# Changing a minibinder against anthranilate synthase component 2

The surface that the binder covered on anthranilate synthase component 2, from Bacteroidota, was a mixture of loops, helix faces and strands, with nonpolar and polar side chains close together.

Target sequence: MKIVIIDCFDSFTYNLHHYLEEIVDEVITLPYSHIDSNSIAEFDRIVFSPGPGHIYEYPKITELLDRFKTSKPILGVCLGHQIIGAYFGASLVNLETVVHGVSRPTIQTMPNDSLFHGLSNSFESARYHSWAIPYPLISDDLFATAVDNGLVMAIKHKVYNIRGVQFHPESILTPQGKTIISNWVKLC

Starting binder, 68 residues: NVEAFREEIERQSRRSFEYQLRMYGGRVADRLRAEFERFLAELDAADDPARAAQVLADHHDQMNAILR

Backbone model:
């Protein structure tokens, strides 16, 4: 299995790379500036990393979604989750209080979601964000799969194998983070 | 215990720093090194897990600003 991580200039991206290397033989991290969609075609799965700034700064991610949304499993983390959400019609709101460097309870909203297999209904997840998708999720194409305090913390496409998480499974402040990443590879 | 928590934070952050130097290095290498040194000093001074977590979060922001 060959997985590509698109690095959107986030210093935690290598933690994602390291977690995936424990489970799969080939993991490649490509800086956003080096993306060539033809070279992405050879990978089995795509991860969009966290990153700074607003989703409109990353039009090449939209191009990858256009090309691969029906053919490759995709996971978006933090910024990547927000781009996927917006791509499928969800709104984003700026938070009055930035949630940064903390762990918070995260509540599952979809029974038997494979991404959270083996986790309790409430689990701790690390937050490093000033934008989020508001709950209830308004989209024809997405389910909300986890929430916290009126915000969507995870999404799943109704048809395509596409998921996002607003929290950071690669962070030491997400105790079950390795389990979530392993579930995505093995069960999703 | 806070010592084990700081050690894990340092280990992960050092791996990330070495990756960022390799990937982005020549253009921003001096800024990355200066920020990593600042981070290590603040992490060493953190005396509880919440403070250490905040030091990591600040480092994350500073690194992302350099990489962008």
């Amino acid at each position: 299995m060959k997985i590509v991580i698109i690095d959107c200039f986030d210093s935690f991206t290598y933690n994602l790379h390291h977690y995936l290397e424990e489970i799969v033989d080939e993991v490649i991290t490509l800086p956003y500036s080096h993306i060539d969609s033809n070279s992405i075609a050879e990978f089995d799965r795509i991860v969009f990393s966290p990153g700074p700034g607003h989703i409109y700064e990353y039009p090449k991610i939209t191009e990858l979604l256009d090309r691969f949304k029906t053919s490759k499993p995709i996971l978006g983390v933090c910024l990547g989750h927000q781009i996927i959400g917006a791509y499928f019609g969800a709104s984003l709101v700026n938070l009055e209080t930035v949630v940064h460097g903390v762990s918070r309870p995260t509540i599952q909203t979809m029974p038997n979601d494979s991404l959270f297999h083996g986790l309790s209904n409430s689990f701790e997840s690390a937050r490093y964000h000033s934008w989020a998708i508001p709950y209830p999720l308004i989209s024809d194409d997405l389910f909300a799969t986890a929430v916290d305090n009126g915000l969507v913390m995870a999404i799943k496409h109704k048809v395509y194998n596409i998921r996002g998480v607003q929290f950071h499974p690669e962070s030491i402040l997400t105790p079950q983070g390795k389990t979530i990443i392993s579930n995505w590879v093995k069960l999703c | 215990n806070v010592e084990a928590f700081r050690e894990e934070i340092e280990r992960q952050s050092r791996r990330s720093f070495e990756y960022q130097l390799r990937m982005y290095g020549g253009r921003v290498a001096d800024r990355l090194r200066a920020e990593f040194e600042r981070f290590l000093a603040e992490l060493d001074a953190a005396d509880d897990p919440a403070r250490a977590a905040q030091v990591l979060a600040d480092h994350h922001d500073q690194m992302n600003a350099i990489l962008r």

A target loop carrying F9, D10 and S11 led from D7 into a helix bearing F12, Y14, N15 and H18. Around this stretch lay target T29 and P31, P52 and E57, the rings of H100 and Y128, and the aliphatic pair I172 and L173. The binder laid two helices across this surface.

All structures and binding outcomes here were computed, so they are plausible guesses and not measurements. Each trial changed the best design so far, called the reference, and was compared with it. Residues belong to the binder unless marked as the target's.

## Trial 1: Y19N/Q54H

Y19N/Q54H was predicted to bind far more loosely than the reference, the starting design. Y19 had rested against target Y14 and T29, while Q54 only grazed target H100. The variant could not be placed reliably, so its contacts were unknown. Losing the broad aromatic ring was a plausible cause, although neither change was tested alone.

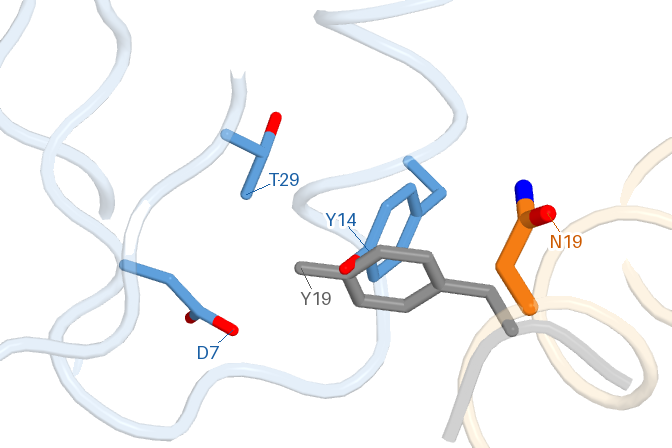
Y19N beside target D7, Y14 and T29, with the old side chain gray, the new one orange and target residues blue. Throughout, dashed lines are the polar contacts of just the one model drawn; the discussion ignores those that don't recur across predictions.

## Trial 2: D58N/R68Y

In predicted binding, D58N/R68Y was a long step backward. D58 had only brushed target H100, but R68 had lain against target P52 and formed a salt bridge with target E57. No dependable arrangement emerged for the variant. Tyrosine carries no positive charge to pair with glutamate, which may have contributed.

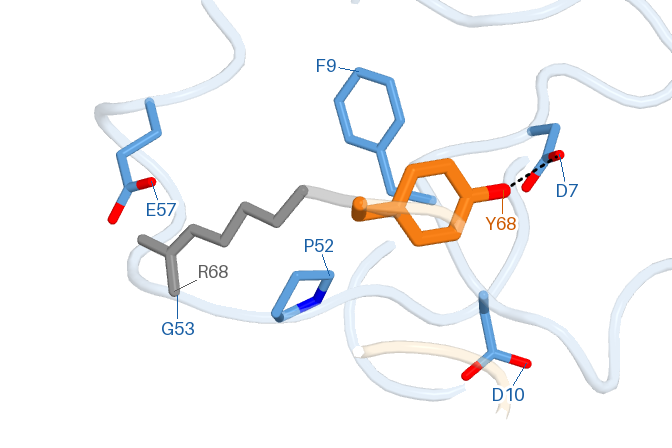
R68Y with target F9, P52 and E57 among the surrounding residues.

## Trial 3: F5R/R15M

Think of F5R/R15M as a predicted downgrade. F5 had covered target I172 and L173, whereas arginine reached only the latter. M15 kept the contact with target Y14 and added target H18. Elsewhere, Q12 gained a hydrogen bond to the target E170 backbone, but Y24 lost its bond to target D7. A charged group probably suited the aliphatic patch less well than a ring.

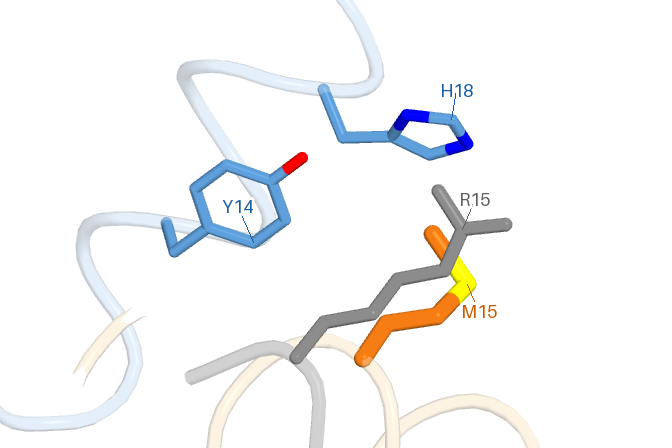
R15M beside target Y14 and H18.

## Trial 4: F5R/Y24W/A57R

In the mutant F5R/Y24W/A57R, modelled binding was greatly diminished. Previously, F5 had met target I172 and L173, Y24 had hydrogen-bonded to target D7, and A57 had sat against target H100 and Y128. The new complex was too uncertain to read. Lost nonpolar contact, the missing hydroxyl and crowding at position 57 were all possible causes.

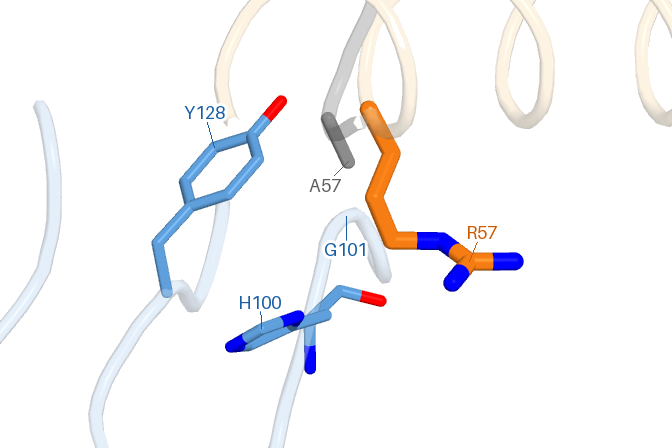
A57R beside target H100, G101 and Y128.

## Trial 5: F5M/L67Y

The computed effect of F5M/L67Y on binding was strongly unfavorable. Both changes altered nonpolar contacts, F5 with target I172 and L173, and L67 with target F9. Methionine is more flexible than phenylalanine and tyrosine bulkier than leucine, but without a trustworthy structure, poor fit remained a guess.

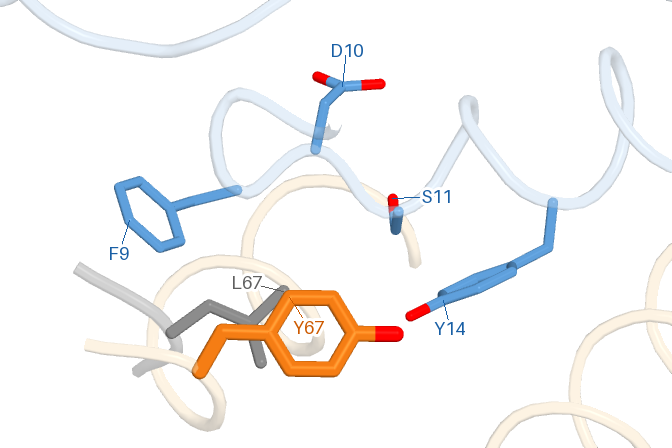
L67Y beside target F9, D10, S11 and Y14.

## Trial 6: Y24L/L67M

Y24L/L67M was expected to bind more loosely than the reference. Y24 had offered its hydroxyl to target D7 and its ring to target F9 and P31, and leucine kept none of this. M67 retained target F9 and also reached target D10 and S11, while R68 lost its salt bridge. Methionine's wider reach apparently did not offset the losses.

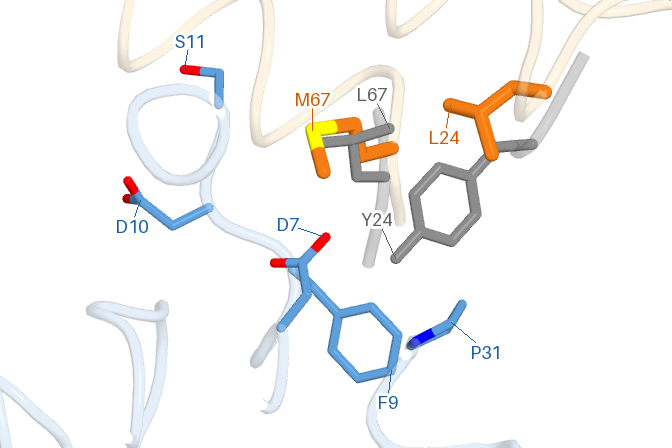
Y24L and L67M with target D7, F9, D10, S11 and P31.

## Trial 7: L67R/R68H

L67R/R68H was a step backward in predicted binding. R67 stayed against target F9, formed a salt bridge with target D7 and bonded to the target D10 backbone. However, Y24 lost its hold on target D7, F9 and P31, and H68 lacked the bridge to target E57. Arginine may have displaced Y24, showing how a new contact can cost an existing one.

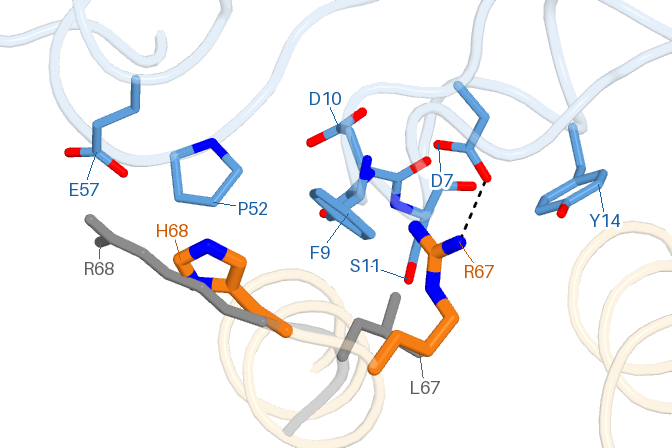
L67R and R68H with target D7, F9, D10, P52 and E57.

## Trial 8: Q12S/L67V

Q12S/L67V amounted to a downgrade in modelled binding. Q12 had skimmed target N15, Y19 and I172, while serine reached only target N15. Valine retained just a trace of leucine's contact with target F9. Both replacements were probably too short to fill the same space.

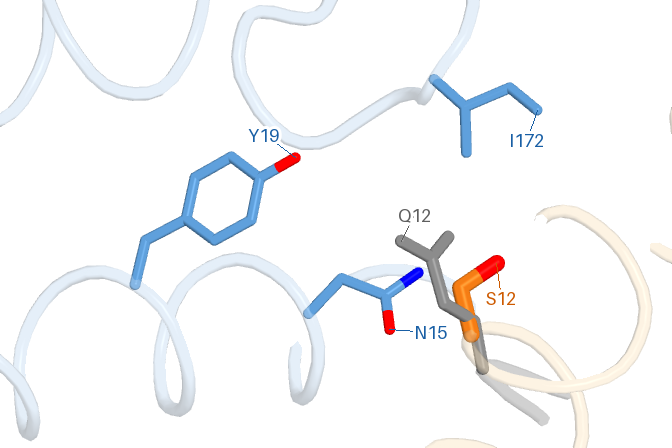
Q12S beside target N15, Y19 and I172.

## Trial 9: F5M/Y24L/Q54H

With F5M/Y24L/Q54H, predicted binding was diminished. M5 held target I172 but not L173, and neither L24 nor H54 engaged the target consistently. As in trial 6, the bond to target D7 vanished, Y19 left target T29 and M23 left target P31. The repetition suggested that Y24 helped seat its neighbors.

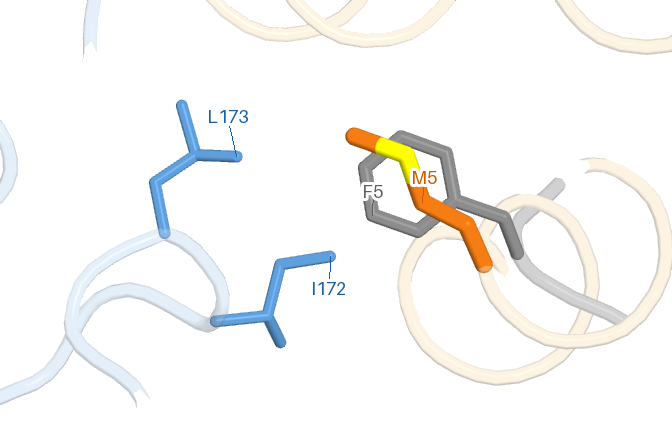
F5M beside target I172 and L173.

## Trial 10: E8A/D61T

The computed effect of E8A/D61T on binding was favorable, and the variant became the reference. Alanine kept little of E8's contact with target I172, and threonine gave up D61's hydrogen bond to target H100. The A57 backbone also lost its bond to that histidine, while Q12 gained one to the target E170 backbone. These contacts explained the gain poorly. Removing negative charges near a surface with several acidic residues may have helped.

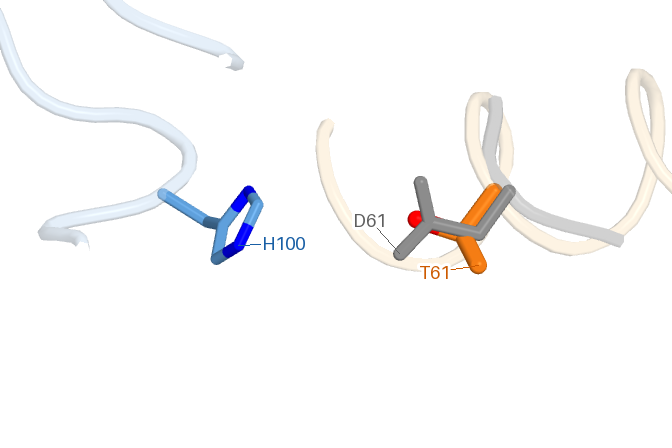
D61T beside target H100.

## Trial 11: A57V/H60L

A57V/H60L was predicted to bind far more loosely than the new reference. V57 kept target Y128 but exchanged target H100 for G101. Leucine preserved H60's contact with target F12 but could not hydrogen-bond to target D10, and N64 lost its bond to that aspartate too. Stripping a carboxylate of its polar partners was a likely cost, though valine's bulk could also have mattered.

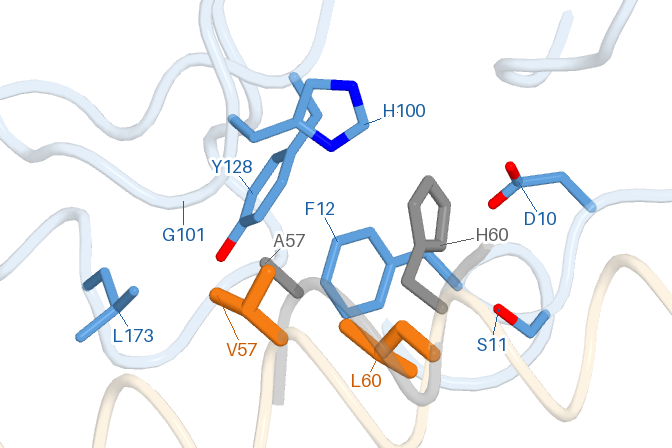
A57V and H60L with target D10, F12, H100, G101 and Y128.

## Trial 12: S16A/G26E

In predicted binding, S16A/G26E was an improvement, and both changes were carried forward. In the reference, S16 had hydrogen-bonded to target N15, whereas alanine sat lightly by target S11, Y14 and N15. Q20 gained a bond to the target S11 backbone, and I9 settled against target I172. Position 26 made no lasting contact before or after. Both replacements favor helices more than the originals, so a steadier first helix was one possible explanation.

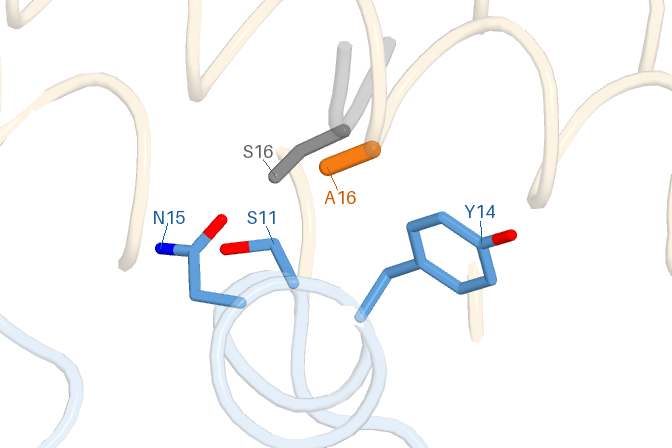
S16A beside target S11, Y14 and N15.

## Trial 13: R22V/N64G

Think of R22V/N64G as a large predicted downgrade. Valine removed only R22's glancing contact with target Y14. N64, however, had hydrogen-bonded to target D10 and S11, and glycine left just faint contact with target F9 and P52. H60 also switched its bond from target D10 to S11. The missing amide probably disrupted this polar network.

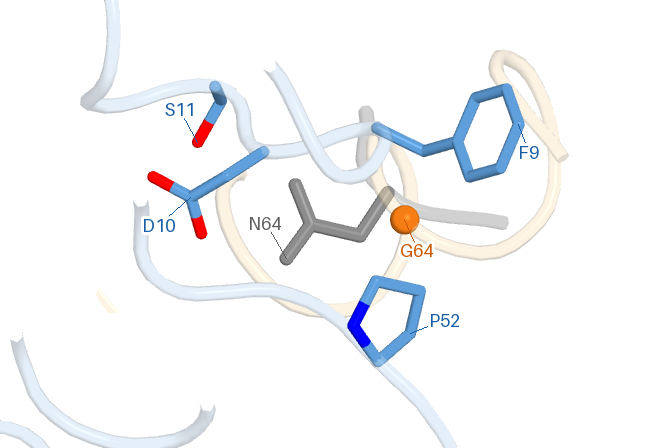
N64G beside target F9, D10, S11 and P52.

## Trial 14: S13Q/E18R/M23T

In the mutant S13Q/E18R/M23T, modelled binding was enhanced, making it the reference. Q13 reached target F12, which the shorter serine had not. T23 preserved methionine's contact with target P31, and position 18 remained without a regular partner. The added contact was the most visible explanation, but the shift toward positive charge could also have helped, and no change was isolated.

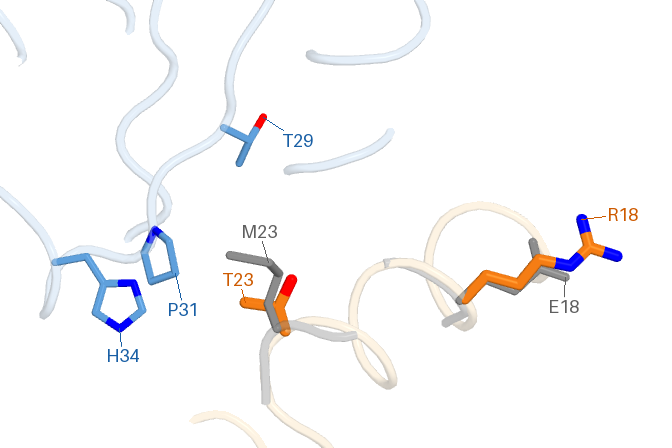
M23T and E18R with target T29, P31 and H34.

## Trial 15: E7Q/R11A/A50E

The computed effect of E7Q/R11A/A50E on binding was roughly nil, so the reference stayed. None of these positions engaged the target consistently, before or after, which probably explained their tolerance. Y19 gained a contact with target D7 without evident benefit.

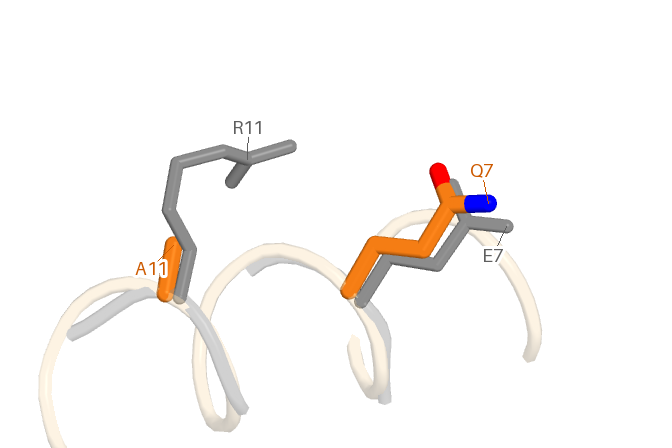
E7Q and R11A, with no target residue near enough to draw.

## Trial 16: A4R/V28A

A4R/V28A was expected to bind about as well as the reference and was not kept. Neither the old nor the new side chains had a stable target partner, though Y19 again met target D7. Size and charge seemed to matter little at these positions.

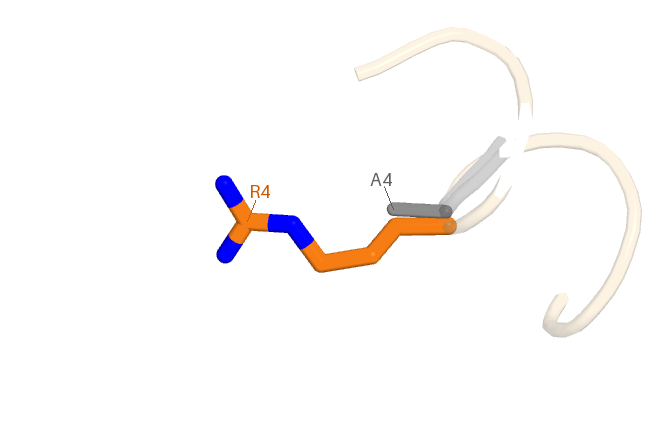
A4R, with no target residue near enough to draw.

## Trial 17: A8W/M63S/L67M

A8W/M63S/L67M was a large step backward in predicted binding. W8 pressed more fully against target I172, but I9 lost that residue, F5 lost target L173 and Q12 lost its bond to target E170. Serine kept little of M63's contact with target S11, while M67 added target D10. Tryptophan may have crowded out its neighbors while serine left a gap.

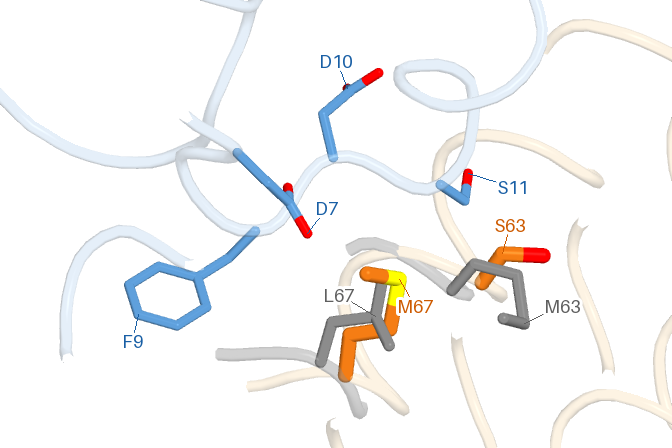
M63S and L67M with target D7, F9, D10 and S11.

## Trial 18: L56F/H60N/R68E

L56F/H60N/R68E amounted to a severe downgrade in modelled binding. F56 still met target F12. N60 kept a hydrogen bond to target D10 and added one to target S11, though N64 lost its bond to that serine's side chain. E68 put a negative charge beside target E57, where the salt bridge had been. Repulsion was the clearest suspect, but the other changes could have shared the cost.

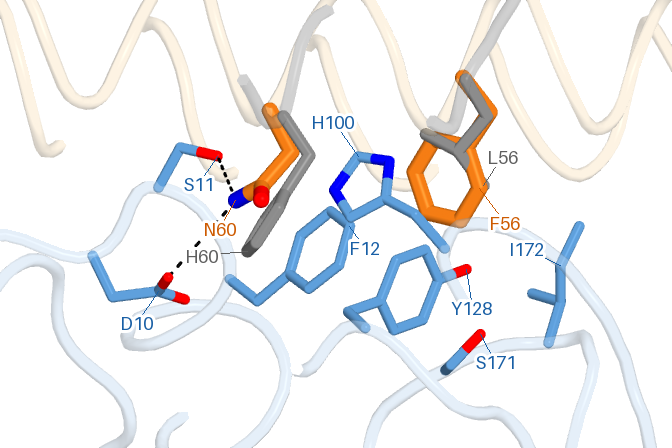
L56F and H60N with target D10, S11 and F12 among the surrounding residues.

## The final design

The best design came from trial 14 and carried E8A/S13Q/S16A/E18R/M23T/G26E/D61T. It was predicted to bind far better than the start, with a confidently modelled interface.

Final sequence: NVEAFREAIERQQRRAFRYQLRTYGERVADRLRAEFERFLAELDAADDPARAAQVLADHHTQMNAILR

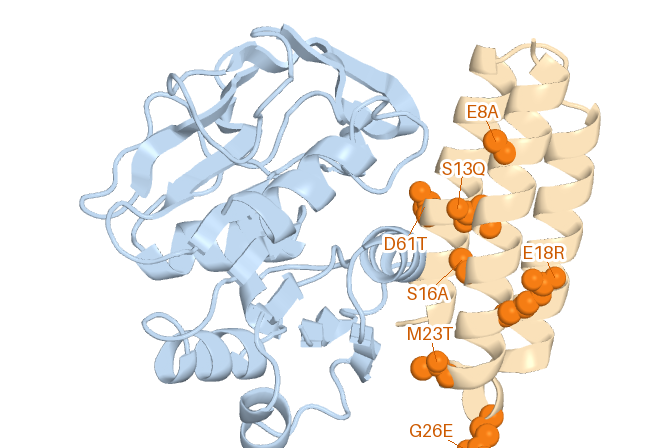
The whole final complex, with the target pale blue, the binder pale orange and side chains that differ from the start as orange spheres.

## What this target wants from a binder

The predictions favored polar partners for target D10 and S11, supplied by H60 and N64 on the second helix. Nonpolar side chains framed them: A53 against target L173, L56 against target F12, a small A57 against target H100 and Y128, M63 against target S11, and L67 against target F9. At the chain's end, a positive R68 complemented target E57. T61 hydrogen-bonded to target H100 in the final model, although it had not when introduced.

On the first helix, the predictions favored aromatic residues at positions 5, 19 and 24. F5, alongside I9, covered the patch formed by target I172 and L173. Y19 and Y24 laid their rings on target Y14 and F9, respectively, and both finally bonded to target D7. Glutamines at 12, 13 and 20 reached target N15 and E170, F12, and S11, respectively, while R15 met target H18. Alanine suited positions 8 and 16, and threonine sufficed against target P31.

The predictions disfavored designs that replaced those aromatic rings, removed hydrogen bonding at 60 or 64, enlarged 57, exchanged L67 or gave up the positive charge at 68. Because changes always came in groups, these preferences remained inferences. Positions 4, 7, 11, 28 and 50 appeared tolerant, whereas within the interface, new contacts often came at the expense of neighboring ones.